Reshaping a minibinder against a HicB-like antitoxin

The target is a bacterial protein containing a HicB-like antitoxin domain.

Target sequence: MNENYIYPIKIKKEEGVFLITFPDFPEQMTEAEEESGVIRSAQEVLALCIIENEEQGIENPEPSMESALELEKGEKIVYVHVWMPYFRTITKEIYVKKTLTIPQRLDLLAKEKNINFSAVLVNGLKQELGLIDVQQQALDLARELRQELERFRTVREAFEKDRNTD

Starting binder: SEMEEIFEEMLEDFEENAEEFKKGGSEESYEILERMFKLLREIVRLDVSPKIKRMVRRLMRILKDIMDALEEYLARKRKKNGKKRR

Here is the predicted structure of the unmutated complex.
């Protein structure tokens, strides 16, 4: 398992954000709102791609040479180092043991229903911490996205019909 | 999940039809793609799962490529309309 990777990224400032593309992972892109966040945003995408390839048993590509890369106007190349032990740690879920006491009546009722105590505790903590709101927020945005998709289909059909009949 | 189903549906549509969408489209279709791209941007910035982020980043890449091609197409169309008709 290789723990150090270096890959080129292409950076372009566009409409107030920094667009980031990956020559060696061409289906990926990301953005940073500020220049100071470009390297970290790129490292996160690269780390996820590397982990995914490891899980699938796929070798990671050799980094592209700068001479093999074509740049569009306004693009620049930066080589980004990824130290995998760090990124494996922040994506790894580590469980801890907690010793708690609960009312005996609740214990008996929960056991009768085969309730998973750990799952209930984790969900309760997520709710108290506001982490469930993030999941709902993402779902609401995805539903809005589906509505735009339906509008796109309608507008696309009208465009094709107009070209054919006019 | 519902979210994953939405992204899978979009990936199938756009991956299958990307080349056709790049050949041309209306101003309105470009504006819709731009709104979709902004929604995807908001989603990927949330603390969602790595699987979701990967799907969203793929969609953003495909949409960006289509939008770039449409910008070029629409620029040519405006130049043509500036001469005459329709």
């Amino acid at each position: 398992m290789n723990e150090n990777y270096i890959y080129p990224i292409k950076i372009k400032k566009e409409e107030g954000v920094f667009l980031i593309t990956f020559p060696d992972f061409p289906e990926q892109m990301t953005e940073a709102e500020e220049e100071s966040g470009v390297i970290r945003s790129a490292q996160e995408v690269l780390a996820l791609c590397i982990i995914e390839n490891e899980e699938q048993g796929i070798e990671n590509p050799e980094p592209s040479m700068e001479s093999a890369l074509e740049l569009e106007k306004g693009e620049k190349i930066v080589y980004v180092h990824v130290w995998m032990p760090y990124f494996r740690t922040i994506t790894k879920e580590i469980y801890v043991k907690k010793t708690l006491t609960i009312p005996q009546r609740l214990d008996l009722l929960a056991k009768e229903k085969n309730i998973n105590f750990s799952a209930v505790l984790v969900n309760g903590l997520k709710q108290e911490l506001g982490l469930i709101d993030v999941q709902q927020q993402a779902l609401d945005l995805a539903r809005e996205l589906r509505q735009e998709l339906e509008r796109f289909r309608t507008v696309r059909e009208a465009f094709e019909k107009d070209r054919n009949t006019d | 999940s519902e979210m994953e189903e939405i992204f899978e549906e979009m990936l199938e549509d756009f991956e299958e039809n990307a080349e056709e969408f790049k050949k041309g489209g209306s101003e309105e279709s470009y504006e819709i793609l731009e709104r979709m791209f902004k929604l995807l941007r908001e989603i990927v910035r949330l603390d969602v799962s790595p699987k979701i982020k990967r799907m969203v980043r793929r969609l953003m890449r495909i949409l960006k490529d289509i939008m770039d091609a449409l910008e070029e197409y629409l620029a040519r169309k405006r130049k043509k309309n500036g001469k005459k008709r329709r």

Every structure and every effect on binding described here comes from a computer prediction, not a measurement.

What happens when we change binder glutamate 5 to aspartate, phenylalanine 7 to leucine and phenylalanine 21 to lysine? On the target, Glu5 grazes Arg146, Phe7 meets Ala142 and Leu145, and Phe21 lies against Phe152 and Arg156.

Result: The prediction is level, so the starting binder remains the working design. Asp5 and Leu7 make little contact, but Lys21 keeps the ring's partners, perhaps through its long hydrocarbon stem.

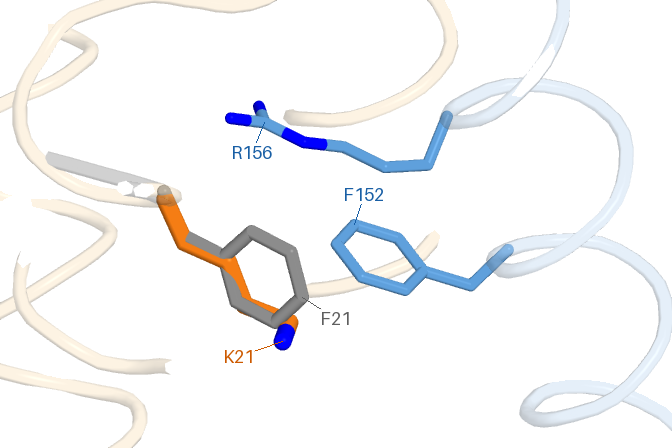
Phenylalanine 21 to lysine beside target Phe152 and Arg156, with the old side chain gray, the new one orange and target residues blue. Here and below, any dashes link polar atoms that lie close in one sampled model; the text counts only contacts that most of the models share.

What about binder glycine 25 to leucine, in a loop that skims target Arg156 and Phe159?

Result: This is predicted to be harmless, but is not kept. Leucine rests against Phe159, though the binder also sits differently, which obscures that contact's value.

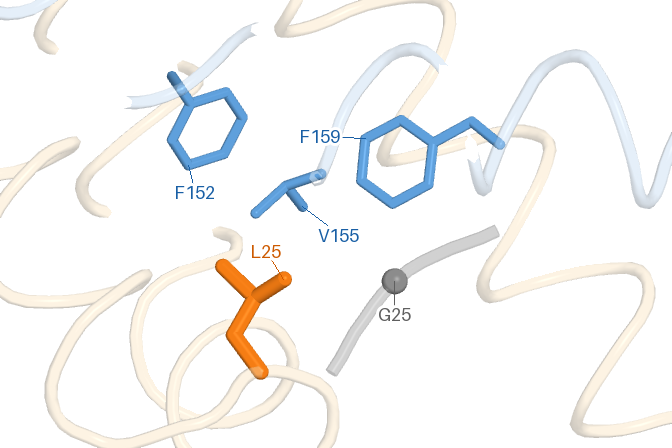
Glycine 25 to leucine near target Phe152, Val155 and Phe159, with the old binder overlaid on the new pose.

Binder Met10, in the first helix, touches target Leu145 and Leu149. What does changing methionine 10 to valine do?

Result: The variant ties and is set aside. The shorter valine reaches only Leu145, suggesting that the longer reach is dispensable.

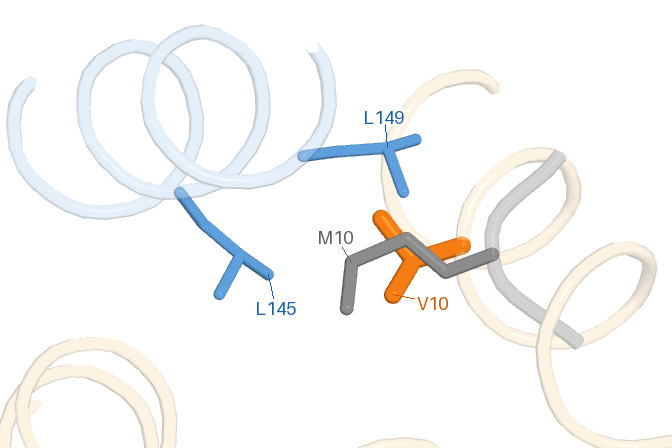
Methionine 10 to valine beside target Leu145 and Leu149.

How does the binder take phenylalanine 21 to tyrosine, glycine 24 to threonine and methionine 36 to isoleucine? Phe21 meets target Phe152 and Arg156, Gly24's backbone hydrogen-bonds to that arginine, and Met36 touches target Leu145, Glu148 and Leu149.

Result: The prediction holds steady, as does the working design. Tyr21 keeps its partners and Thr24 adds target Phe159 and Arg163, while Ile36 loses Leu149. Gains and losses may cancel.

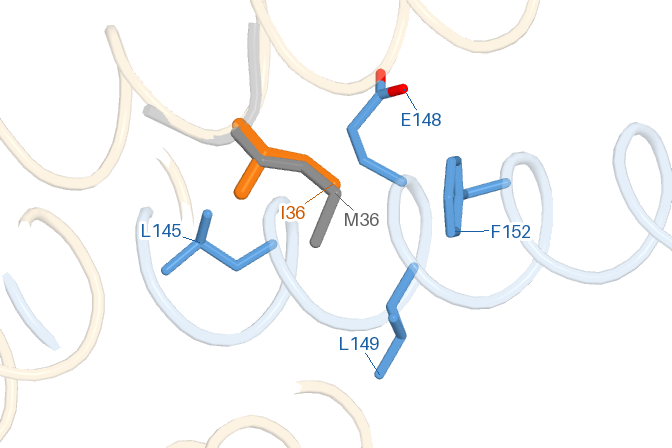
Methionine 36 to isoleucine among target Leu145, Glu148, Leu149 and Phe152.

What follows from binder phenylalanine 37 to tyrosine and arginine 61 to lysine? Both touch target Met29, and Arg61 also meets target Glu27 and hydrogen-bonds to Pro26's backbone.

Result: This variant comes out ahead in the prediction and becomes the working design. Tyr37 keeps Met29 and hydrogen-bonds to target Glu31, while Lys61 lies along target Glu27, Gln28 and Met29. The added hydroxyl plausibly suits this acidic patch, but neither replacement is tested alone.

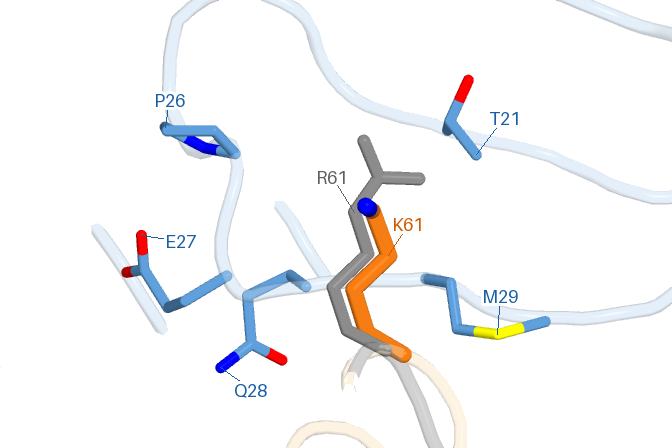
Arginine 61 to lysine near target Pro26, Glu27, Gln28 and Met29.

What of binder glutamate 2 to histidine, leucine 46 to arginine and arginine 54 to lysine? Glu2 and Arg54 form salt bridges with target Arg143 and Glu52 respectively, and Leu46 touches target Gln137 and Ala138.

Result: The set is predicted to be neutral and is dropped. His2 loses steady contact, Arg46 hydrogen-bonds to Gln137, and Lys54 preserves its salt bridge, possibly an even trade.

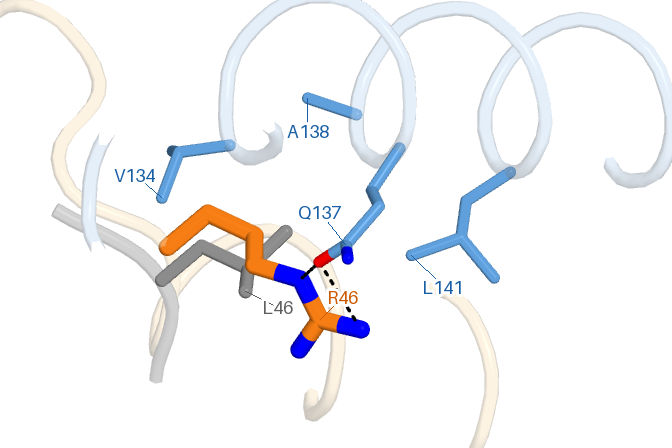
Leucine 46 to arginine beside target Gln137 and Ala138.

How about binder leucine 46 to isoleucine alone, at that same contact with target Gln137 and Ala138?

Result: Another predicted tie, so leucine stays. Isoleucine also reaches target Val134, but this loop position seems fairly indifferent to its side chain.

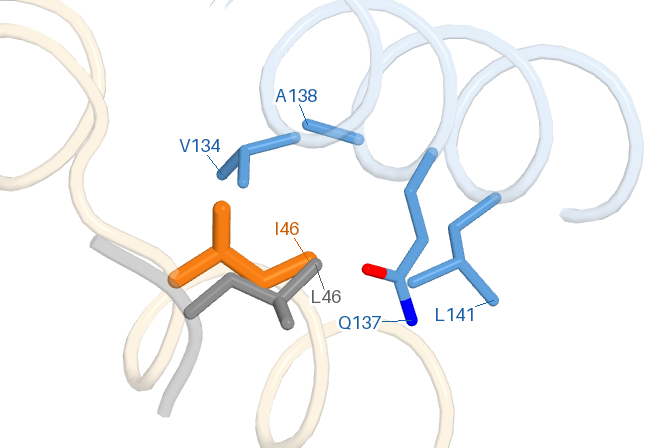
Leucine 46 to isoleucine near target Val134, Gln137 and Ala138.

Binder Glu9 pairs with target Arg146 and Arg153, and binder Ile43 meets target Leu141 and Ala142. What do glutamate 9 to arginine and isoleucine 43 to valine do?

Result: They are predicted to be harmless, and are not adopted. Arg9 puts positive charge near Arg153, and Val43 keeps only Leu141. The contacts do not explain this tolerance.

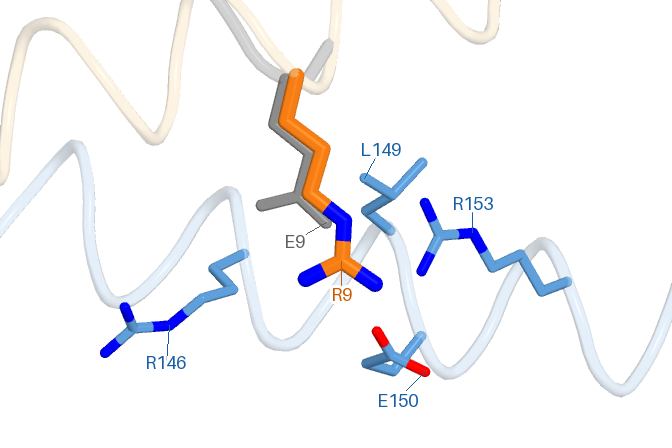
Glutamate 9 to arginine near target Arg146, Glu150 and Arg153.

What if we change binder phenylalanine 21 to tryptophan and lysine 23 to tyrosine? The first rests on target Phe152 and Arg156, and the second brushes target Arg163.

Result: The prediction scarcely moves, and neither is kept. Trp21 holds the same partners and Tyr23's backbone bonds to Arg163, while binder Glu20 loses its links to both arginines. A larger ring apparently adds little.

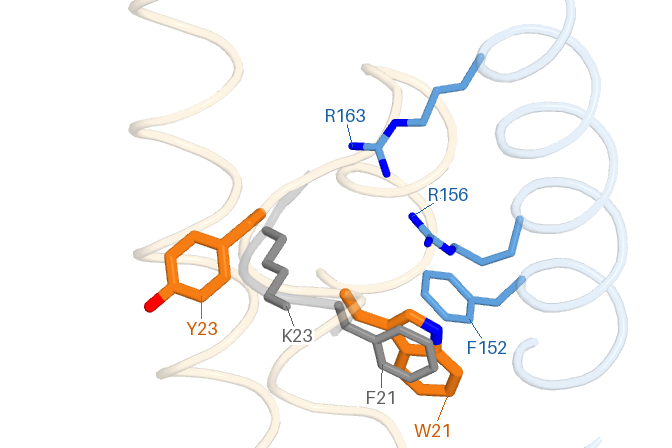
Phenylalanine 21 to tryptophan and lysine 23 to tyrosine beside target Phe152, Arg156 and Arg163.

How do binder lysine 23 to leucine and lysine 61 to serine fare? Lys23 just reaches target Arg163, while Lys61 spans target Glu27 through Met29.

Result: They come out even, so both lysines stay. Leu23 remains peripheral. Ser61 touches Met29 and hydrogen-bonds to Glu27's backbone, perhaps making up for its smaller surface.

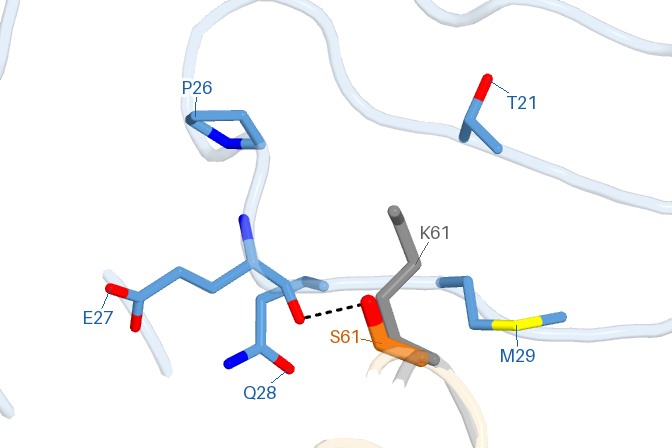
Lysine 61 to serine near target Glu27, Gln28 and Met29.

In the binder's third helix, Arg57 leans on target Val45. What does arginine 57 to histidine do?

Result: It is predicted to be helpful and joins the working design. His57 keeps Val45, adds target Thr30 and hydrogen-bonds to the backbone of target Met29. A compact polar ring probably fits here better than a long, flexible chain.

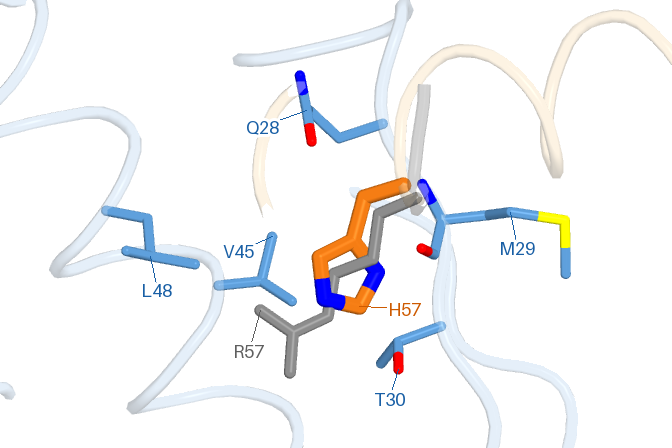
Arginine 57 to histidine beside target Met29, Thr30 and Val45.

What about binder serine 26 to threonine with arginine 41 to glutamate? Ser26 grazes target Val155 and Phe159, and Arg41 forms a salt bridge with target Glu31.

Result: The variant falls far behind in the prediction and is discarded. Thr26 settles against Phe159, while Glu41 sets its negative charge beside Glu31. Repulsion is the likely cause, though the threonine may contribute.

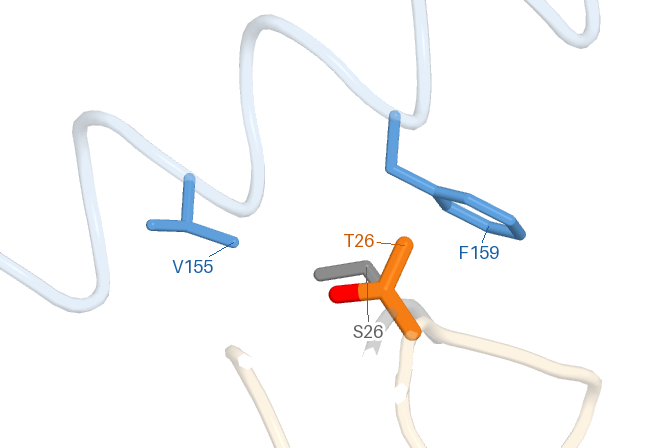
Serine 26 to threonine near target Val155 and Phe159.

What comes of binder arginine 45 to threonine, proline 50 to leucine and arginine 54 to lysine? Arg45 pairs with target Glu33, Pro50 touches target Thr91, and Arg54 pairs with target Glu52 and Glu55.

Result: The combination is predicted to be very harmful and is dropped. Leu50 and Lys54 gain neighbors, but the salt bridges to Glu33 and Glu55 vanish. Since Lys54 is tolerated in an earlier variant, suspicion falls on losing Arg45's charge or Pro50's rigid backbone.

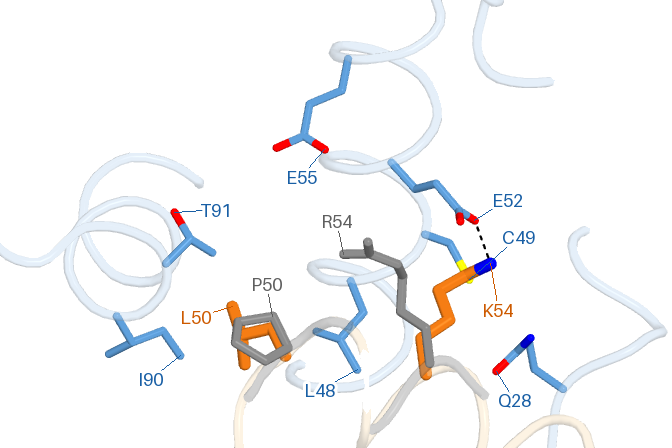
Arginine 54 to lysine and proline 50 to leucine near target Leu48, Glu52, Glu55 and Thr91.

How does the binder respond to isoleucine 6 to valine, glutamate 9 to aspartate and arginine 54 to phenylalanine? Ile6 touches target Ala142, Arg143 and Arg146. Glu9 pairs with target Arg153 but sits near Glu150, and Arg54 meets target Leu48, Glu52 and Glu55.

Result: The variant comes out ahead in the prediction, and all three replacements are kept. Phe54 gives up salt bridges to lie across target Gln28, Leu48, Cys49 and Glu52. Val6 meets target Leu145 and Arg146, Asp9 keeps Arg153 while avoiding Glu150, and binder Arg58 now pairs with target Glu27. Covering a partly nonpolar patch and easing repulsion may both help.

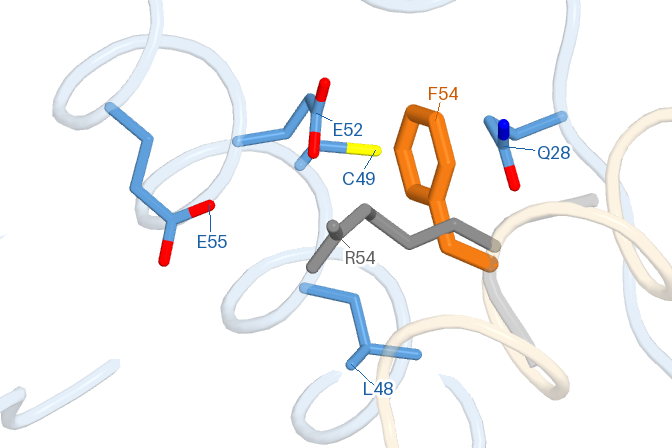
Arginine 54 to phenylalanine among target Gln28, Leu48, Cys49 and Glu52.

What do binder glutamate 5 to aspartate, glutamate 20 to aspartate and aspartate 47 to asparagine do? Glu5 skims target Arg146, Glu20's backbone bonds to target Arg156 with its side chain near Glu160, and Asp47 brushes target Val134 and Gln135.

Result: With little predicted difference, the working design stands. Asp5 and Asn47 stay marginal and Asp20 keeps the backbone bond, which probably explains the tie.

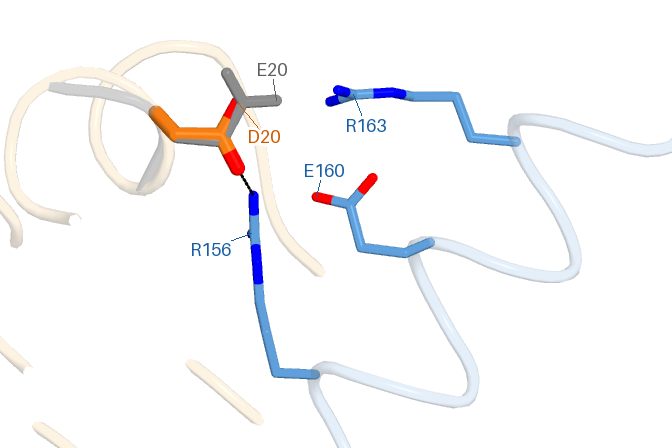
Glutamate 20 to aspartate near target Arg156, Glu160 and Arg163.

What happens with binder arginine 41 to tryptophan, at the salt bridge with target Glu31?

Result: The replacement is predicted to be harmless, and arginine stays. Trp41 rests against Glu31, suggesting that this position can do without positive charge, even if negative charge suits it poorly.

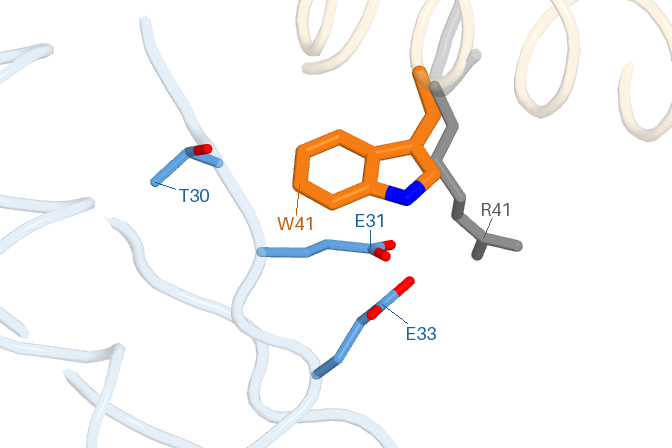
Arginine 41 to tryptophan beside target Thr30, Glu31 and Glu33.

The best design carries Val6, Asp9, Tyr37, Phe54, His57 and Lys61. It comes out far ahead of the start in the prediction, with a confidently modelled interface.

Final binder: SEMEEVFEDMLEDFEENAEEFKKGGSEESYEILERMYKLLREIVRLDVSPKIKFMVHRLMKILKDIMDALEEYLARKRKKNGKKRR

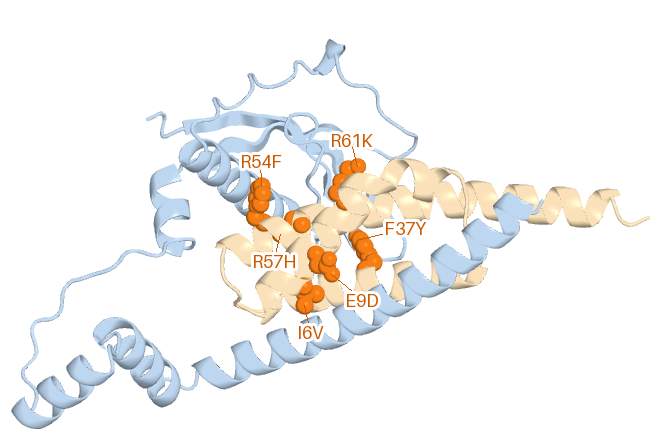
The final complex, with the target pale blue, the binder pale orange and the changed side chains as orange spheres.

The predictions favor a binder that covers two surfaces. Along the target helix bearing Leu145, Leu149 and Phe152, it presents nonpolar side chains such as Met10, Phe14, Ile32 and Met36, with acidic Asp9 and Asp13 facing target Arg153. The replacements tried along this face mostly leave predicted binding unchanged.

Every predicted gain includes a replacement facing the other surface, around target Met29, Glu31 and Leu48. There the clearest preference is a compact, hydrogen-bonding histidine at binder position 57. Tyrosine at 37, phenylalanine at 54 and lysine at 61 are favored within combinations, though 61 also accepts serine. The predictions argue against an acid at binder position 41, and against giving up binder Arg45 and Pro50 together, although both warnings rest on variants with more than one replacement.